A proline on the target, a nucleic acid-binding protein from Agaricomycetes, marks the spot where side chains from two helices of a 75-residue minibinder converge.

Target sequence: MFAAARSSLARTSSRAFSTTPSRSYDLSKLTLVGRLGKDPELRTTKTEKEYVAYTVATTNYPPPPPNPDGSRAESATTWHHIISFHPGQNQFLRGLAKGTRVYVEANFELRDPEVGADPASPQGQRQIFLRHENIRVLQAPSSPRDSE

Starting binder: DDDDDEDEEDEMEAWLEMQMEIFMEELKEQARRELREAGSGDEAREIVREFKEQAKDYREQFKEMFENWLEWRRS

In silico complex, binder last:
């Protein structure tokens, strides 16, 4: 396949007039703006392959209605757990800190439960897999521990 | 292509490890909530015992999920 330059131009249109890829290439992407829930962690598999695991916290929207006494009800947080085997971006990820505000793109997959498994067990639950594709820092952490 | 097969296995291993940690943290939080409401030391001790047993069961289940996936992948 020698169409990389042609295909790149067609796919890199900055106008985003097509938000859906062609039928030849499926896309399943989750985009996030949130804060890192902890420092990204370098880990290794049994075959000694390095990867980075990290989490992004997002506050759910819309906020809930006020409590009956008029006080503010707490918005729920969704924790997104992401794995990266991208060597170039892993070096960048490892330098980030808890609380950093980030924009993330990840491939999104659902993993179906095992047929016949107990629905209360991990095998019986549908689980999300997020594979890191891209990250941008939007804001450094504002906590006192990040360089006062 | 052997590297591609290892990449899929490595990715599945990493994902299952992360899922196990997610489930384990939920289990820990459940135990913490129950301990805050425990009315006696005997009740608290039972809560901790059940947590440890469930934690062991979760580790075994995630190991089995990976082994089952390997068998399916190779069939």
């Amino acid at each position: 396949m020698f169409a990389a330059a042609r295909s790149s131009l067609a796919r890199t249109s900055s106008r985003a007039f097509s938000t859906t890829p062609s039928r030849s290439y499926d896309l399943s992407k989750l985009t996030l703006v949130g804060r890192l829930g902890k420092d990204p962690e370098l880990r290794t598999t049994k075959t000694e392959k390095e990867y980075v695991a990290y989490t992004v916290a997002t506050t759910n929207y819309p906020p809930p209605p006020p409590n009956p006494d008029g006080s503010r009800a707490e918005s729920a947080t969704t924790w997104h757990h992401i794995i990266s085997f991208h060597p170039g971006q892993n070096q960048f990820l490892r330098g980030l800190a808890k609380g950093t505000r980030v924009y993330v793109e990840a491939n999104f997959e659902l993993r179906d439960p095992e047929v016949g498994a107990d629905p209360a067990s991990p095998q019986g639950q549908r689980q999300i897999f997020l594979r890191h594709e891209n990250i941008r820092v939007l804001q450094a952490p504002s906590s006192p521990r990040d360089s006062e | 292509d052997d590297d591609d097969d290892e990449d899929e296995e490595d990715e599945m291993e990493a994902w299952l490890e992360m899922q196990m940690e997610i489930f384990m943290e939920e289990l820990k939080e459940q135990a913490r909530r129950e301990l805050r409401e425990a009315g006696s030391g005997d009740e608290a001790r039972e809560i901790v015992r059940e947590f440890k047993e469930q934690a062991k069961d979760y580790r075994e289940q995630f190991k089995e999920m990976f082994e089952n996936w390997l068998e399916w992948r190779r069939s």

That proline is Pro122, surrounded by the binder's Phe23, Tyr58, Gln61, Phe62 and Met65. The binder's first helix also crosses the target's strands, meeting His81, Ile83 and Phe129 and pairing acidic side chains with Arg43, Lys49 and Arg131. All structures here, and all verdicts on whether binding rises, falls or holds, are computed rather than measured. Each variant is made from the best design so far, the incumbent, and compared with it.

All told, the M12I/Q19H/Q61M variant is predicted to bind the target far more weakly. In the incumbent, Met12 grazes the target's Arg111, Gln19 hydrogen-bonds to its Ile128 backbone, and Gln61 rests on its Pro122. The variant cannot be placed reliably, so no single replacement can be blamed, and the starting design stays.

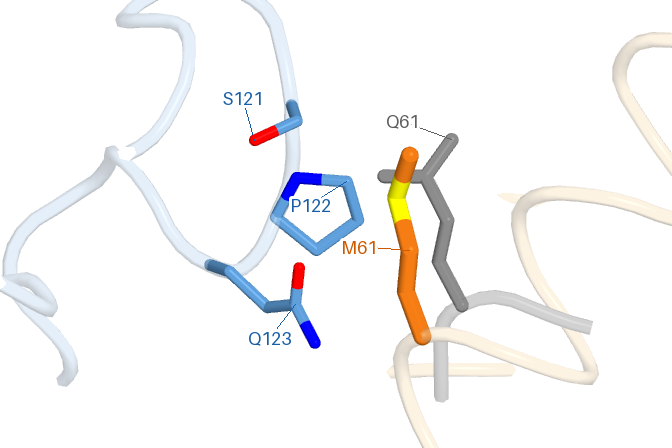
Q61M beside target Ser121, Pro122 and Gln123, with the old side chain gray, the new one orange and target residues blue. These views use one predicted model apiece and draw its polar contacts as dashes; the text goes by what most predictions agree on, which may be fewer bonds.

W15S/E21R/I22V versus the incumbent: stronger, by prediction. Ser15 keeps the tryptophan's contact with target Phe129 but gives up Arg111, Gln127 and Ile128. Binder Met12 and Gln19 now reach Phe129, perhaps using the space the large ring leaves. Arg21 forms a salt bridge with target Glu41, replacing the glutamate's bridge with Arg43, while Val22 stays on target His81. All three replacements are carried forward.

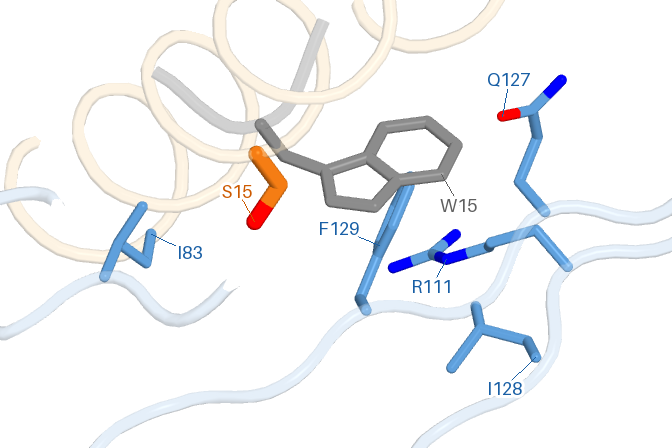
W15S with target Ile83, Arg111, Gln127, Ile128 and Phe129.

For the modelled complex, A14F/R21F/F23L is a strongly affinity-reducing change. Binder Ala14 sits against target Tyr51 and Phe85, where a ring may not fit. Phe21 cannot form a salt bridge with target Glu41, and Leu23 removes an aromatic partner of Pro122. Without a dependable structure these remain possible causes, and the variant is dropped.

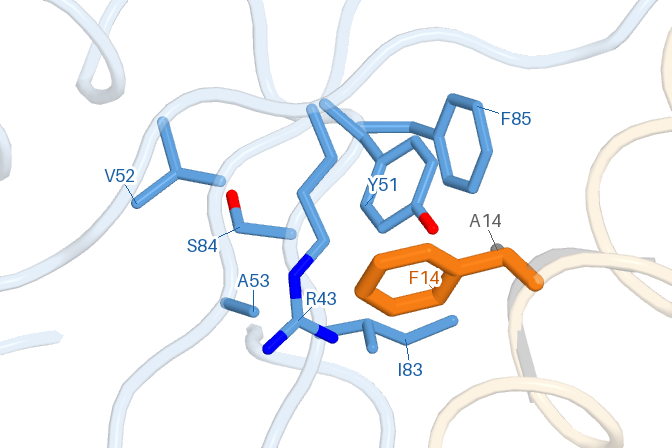
A14F laid onto the earlier design's pose, among target residues including Tyr51, Ile83 and Phe85.

Overall, the E17K variant is expected to bind more weakly. Glu17 only brushes target Tyr51, and the lysine lies just as lightly against Tyr51 and Thr44. These contacts do not explain the loss, and the glutamate stays.

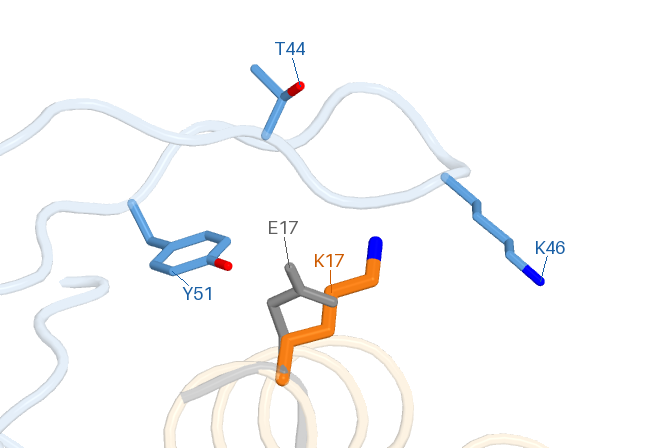
E17K with target Thr44, Lys46 and Tyr51.

R21E against the incumbent: weaker in the computation. This reversion restores the salt bridge with target Arg43 but gives up the one with Glu41, and binder Met12 leaves target Phe129. Because it isolates one of the earlier replacements, it suggests that Arg21 contributes in its own right, despite lying close to the like-charged Arg43. The arginine is retained.

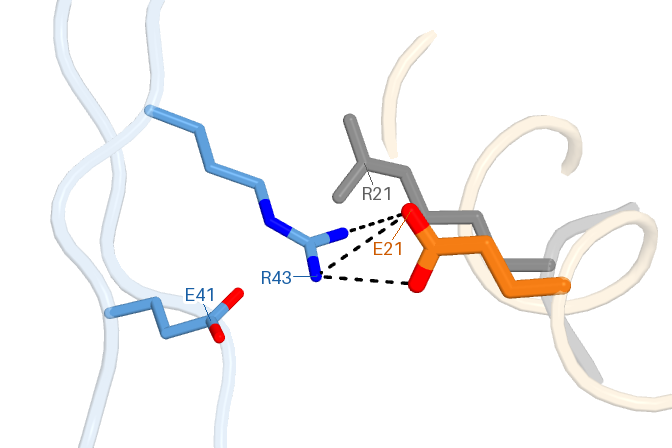
R21E with target Glu41 and Arg43.

In complex with the target, D10N/M12D/Y58F is predicted to reduce affinity sharply. The incumbent's Asp10 hydrogen-bonds to target Thr45 and Thr47, its Met12 lies against Arg111 and Phe129, and its Tyr58 touches Pro122. Putting a carboxylate against a hydrophobic ring could be costly, but the variant has no trustworthy placement in which to check this. It is set aside.

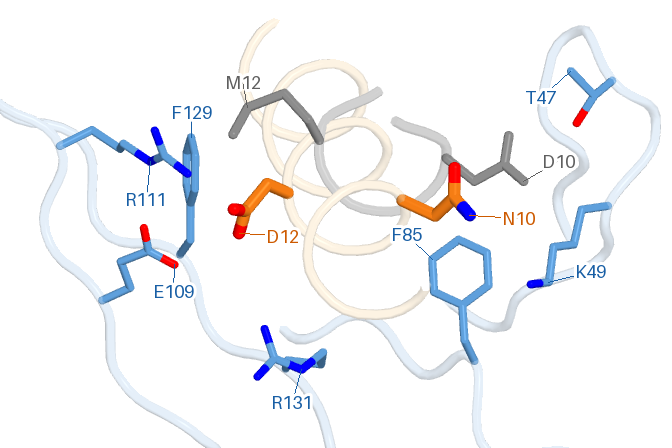
D10N/M12D laid onto the earlier design's pose, with target residues including Thr47, Lys49, Arg111 and Phe129.

Taken together, the S15L/Q61L/F62L replacements give much weaker computed binding. The incumbent's Gln61 hydrogen-bonds to target Ser121 and the Gln123 backbone, which a leucine side chain cannot do. The other replacements add bulk beside target Phe129 and take a ring away from Pro122. How the variant would sit is uncertain, and none of the three is kept.

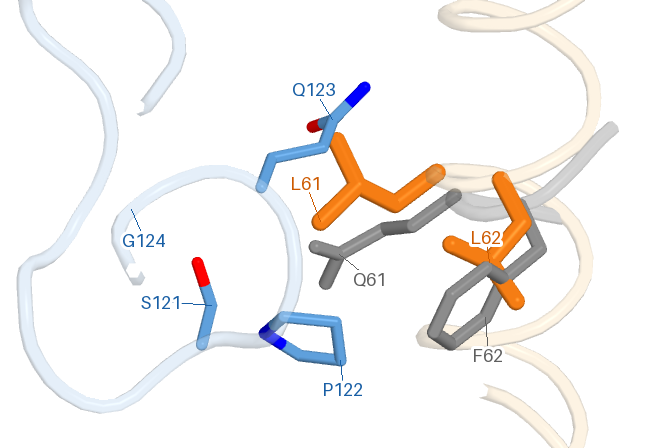
Q61L/F62L laid onto the earlier design's pose, with target Ser121 through Gly124.

E64S versus the incumbent: predicted to be weaker. On the binder's second helix, Glu64 hydrogen-bonds to target Gln123, whereas serine hardly reaches it. Serine is polar too, so the likely problem is its length. Glu64 remains.

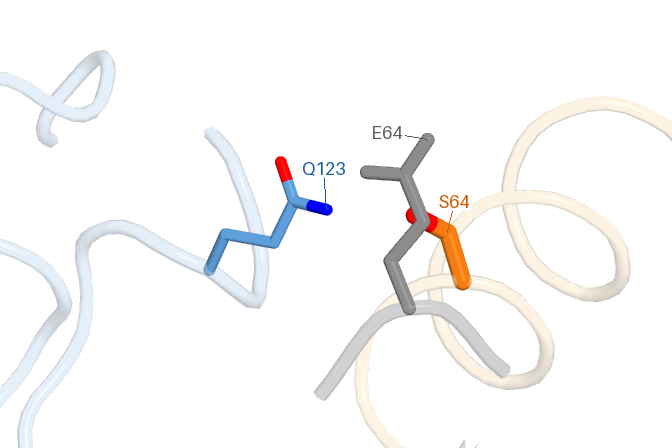
E64S with target Gln123.

For the modelled complex, M18V is an affinity-neutral change. Met18 lies across target Ala53, His81 and Ile83, and the shorter valine keeps the latter two. The reach to Ala53 therefore seems dispensable, but with nothing gained, methionine stays.

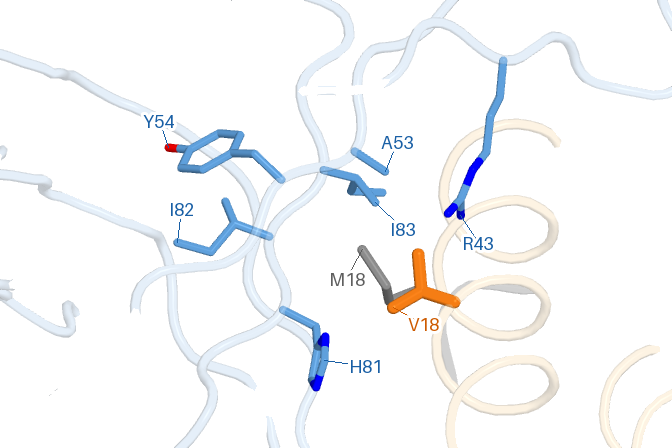
M18V with target residues including Ala53, His81 and Ile83.

All told, the M12R/R21E/Q61V variant is expected to bind far more weakly. It brings a positive charge to a position beside target Arg111, repeats the unfavorable reversion near Glu41, and removes the amide that bonds to Ser121 and Gln123. Each could contribute, though no convincing arrangement of the complex emerges. The incumbent stands.

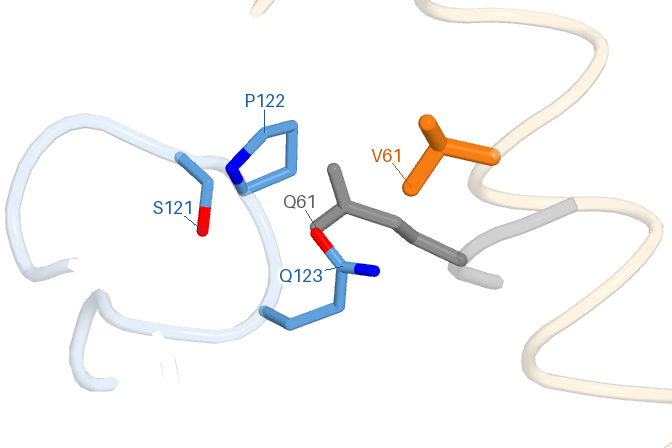
Q61V with target Ser121, Pro122 and Gln123.

M65F against the incumbent: far weaker, as modelled. Met65 rests on target Pro122 and Gln123, while phenylalanine leaves the proline and touches Glu114 and Gln123. Binder Gln61 loses its bond to the Gln123 backbone, and binder Met12 and Gln19 lose target Phe129 as Glu11 gains it. A rigid ring in place of a flexible chain appears to disturb the seating of both helices, and it is not adopted.

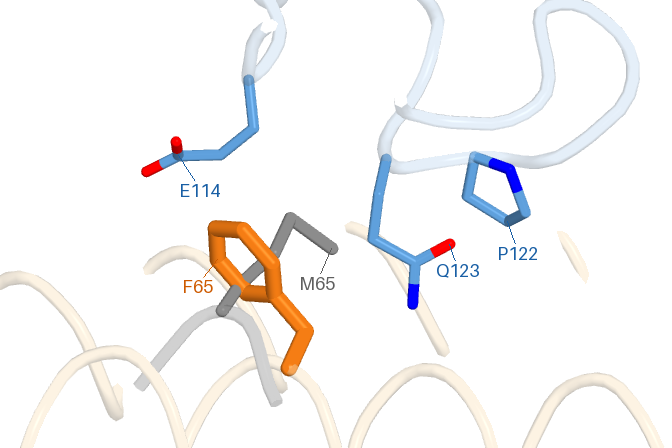
M65F with target Glu114, Pro122 and Gln123.

For the binder on its target, D4E/M12I/Q61G brings a large predicted fall in affinity. Asp4 has no lasting contact, but isoleucine reshapes the side chain facing target Arg111 and Phe129. Glycine removes the side chain that meets Ser121, Pro122 and Gln123, and it tends to loosen helices. The binding geometry is unresolved, leaving the cause open, and the variant is discarded.

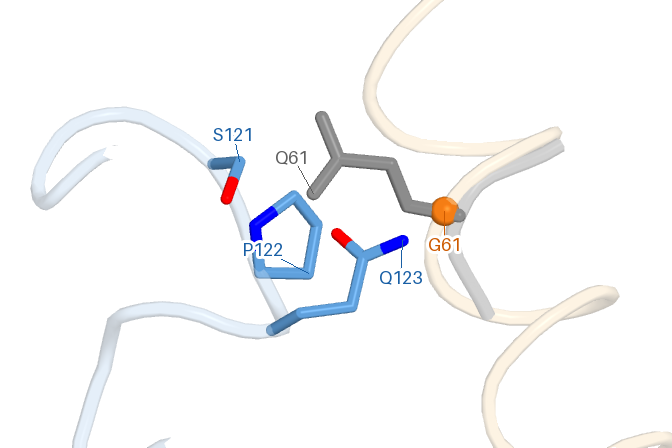
Q61G with target Ser121, Pro122 and Gln123.

Overall, the Q19N variant is predicted to bind more strongly. Asparagine keeps the bond to the target's Ile128 backbone and the contact with Phe129, and it hydrogen-bonds to Gln127, which glutamine only leaned on. Binder Phe23 and Tyr58 gain target Ser121 and Met65 gains Gln127, although Asp10 loses its bond to target Thr45. An amide shorter by one carbon may let the helices settle closer. This variant becomes the incumbent.

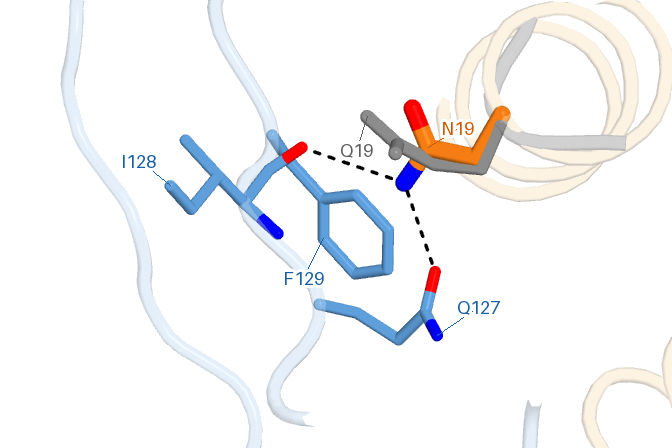
Q19N with target Gln127, Ile128 and Phe129.

S75Q versus the incumbent: equivalent, by prediction. Neither side chain at the binder's C-terminus engages the target consistently, which probably explains the indifference. Serine is kept.

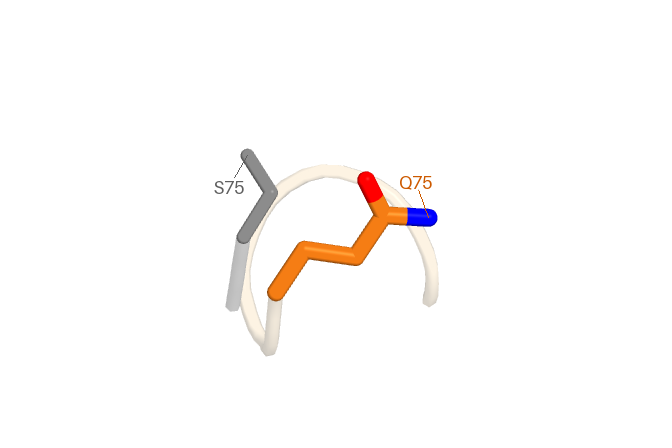
S75Q, with no target residue near enough to be drawn.

For the computed complex, V22P is an affinity-reducing change. Proline still touches target His81, as valine does, but binder Glu13 loses its contact with target Thr45 and its bond to the Lys46 backbone, and Ala14 parts from target Ile83. Proline lacks the backbone NH that a helix relies on, so a distortion may spread along the first helix. Val22 stays.

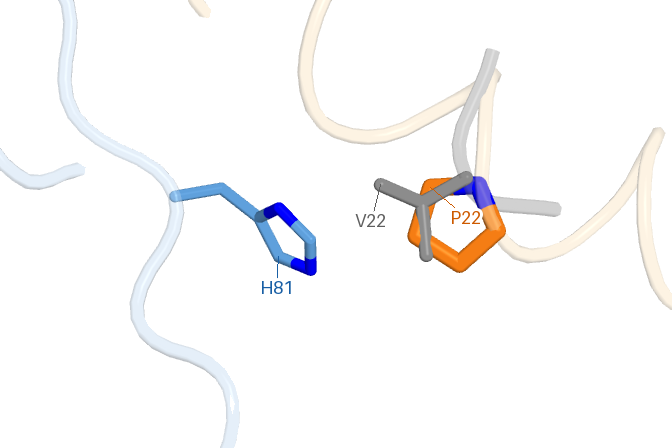
V22P with target His81.

All told, the F23L variant is expected to bind about as well as the incumbent. Leucine keeps target Pro122 but lets go of Ser121 and Gln125. Binder Tyr58 also loses Ser121, and Ala14 loses target Ile83. Covering the proline may be what matters here, which casts suspicion on the other replacements in A14F/R21F/F23L. The incumbent is unchanged.

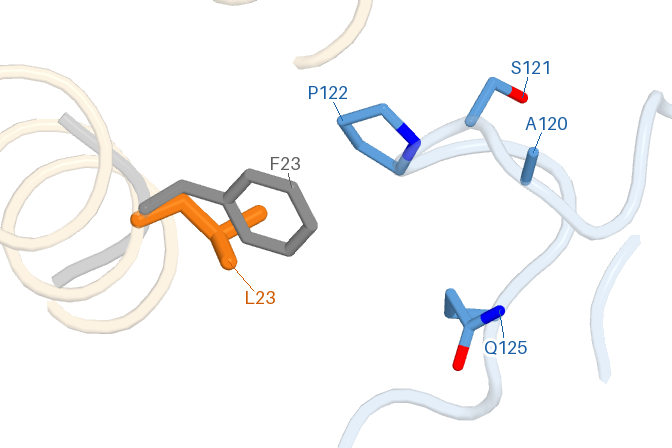
F23L with target Ala120, Ser121, Pro122 and Gln125.

The best design overall is W15S/Q19N/E21R/I22V, which has a confidently modelled interface and is predicted to bind far more strongly than the start.

Final binder: DDDDDEDEEDEMEASLEMNMRVFMEELKEQARRELREAGSGDEAREIVREFKEQAKDYREQFKEMFENWLEWRRS

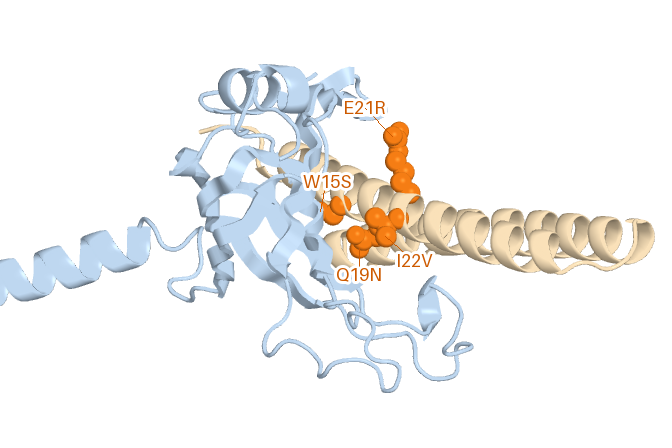
The whole final complex, with the target pale blue, the binder pale orange and the W15S/Q19N/E21R/I22V side chains as orange spheres.

Along the target's strands, the predictions favor an unbroken binder helix with a short amide at position 19, where asparagine bonds to target Gln127 and Ile128, and arginine at 21 to pair with target Glu41. Single replacements support both choices. Serine at 15 and valine at 22 fit this arrangement, though their separate benefits are untested. Position 18 accepts either methionine or valine against target His81 and Ile83. The binder's acidic Asp7, Asp10 and Glu11 meet target Lys49, Thr47 and Arg131 respectively, and its small Ala14 fits against Tyr51 and Phe85.

Around target Pro122, the predictions favor hydrophobic cover edged with hydrogen bonds: phenylalanine or leucine at binder position 23, flexible methionine at 65, and a glutamate at 64 long enough to reach target Gln123, alongside Tyr58, Gln61 and Phe62. They disfavor lysine at 17, glutamate at 21, proline at 22, serine at 64 and especially phenylalanine at 65. Binder Met12 and Gln61 also look worth preserving, since every variant that replaces either is predicted to bind far more weakly, although neither is ever changed alone.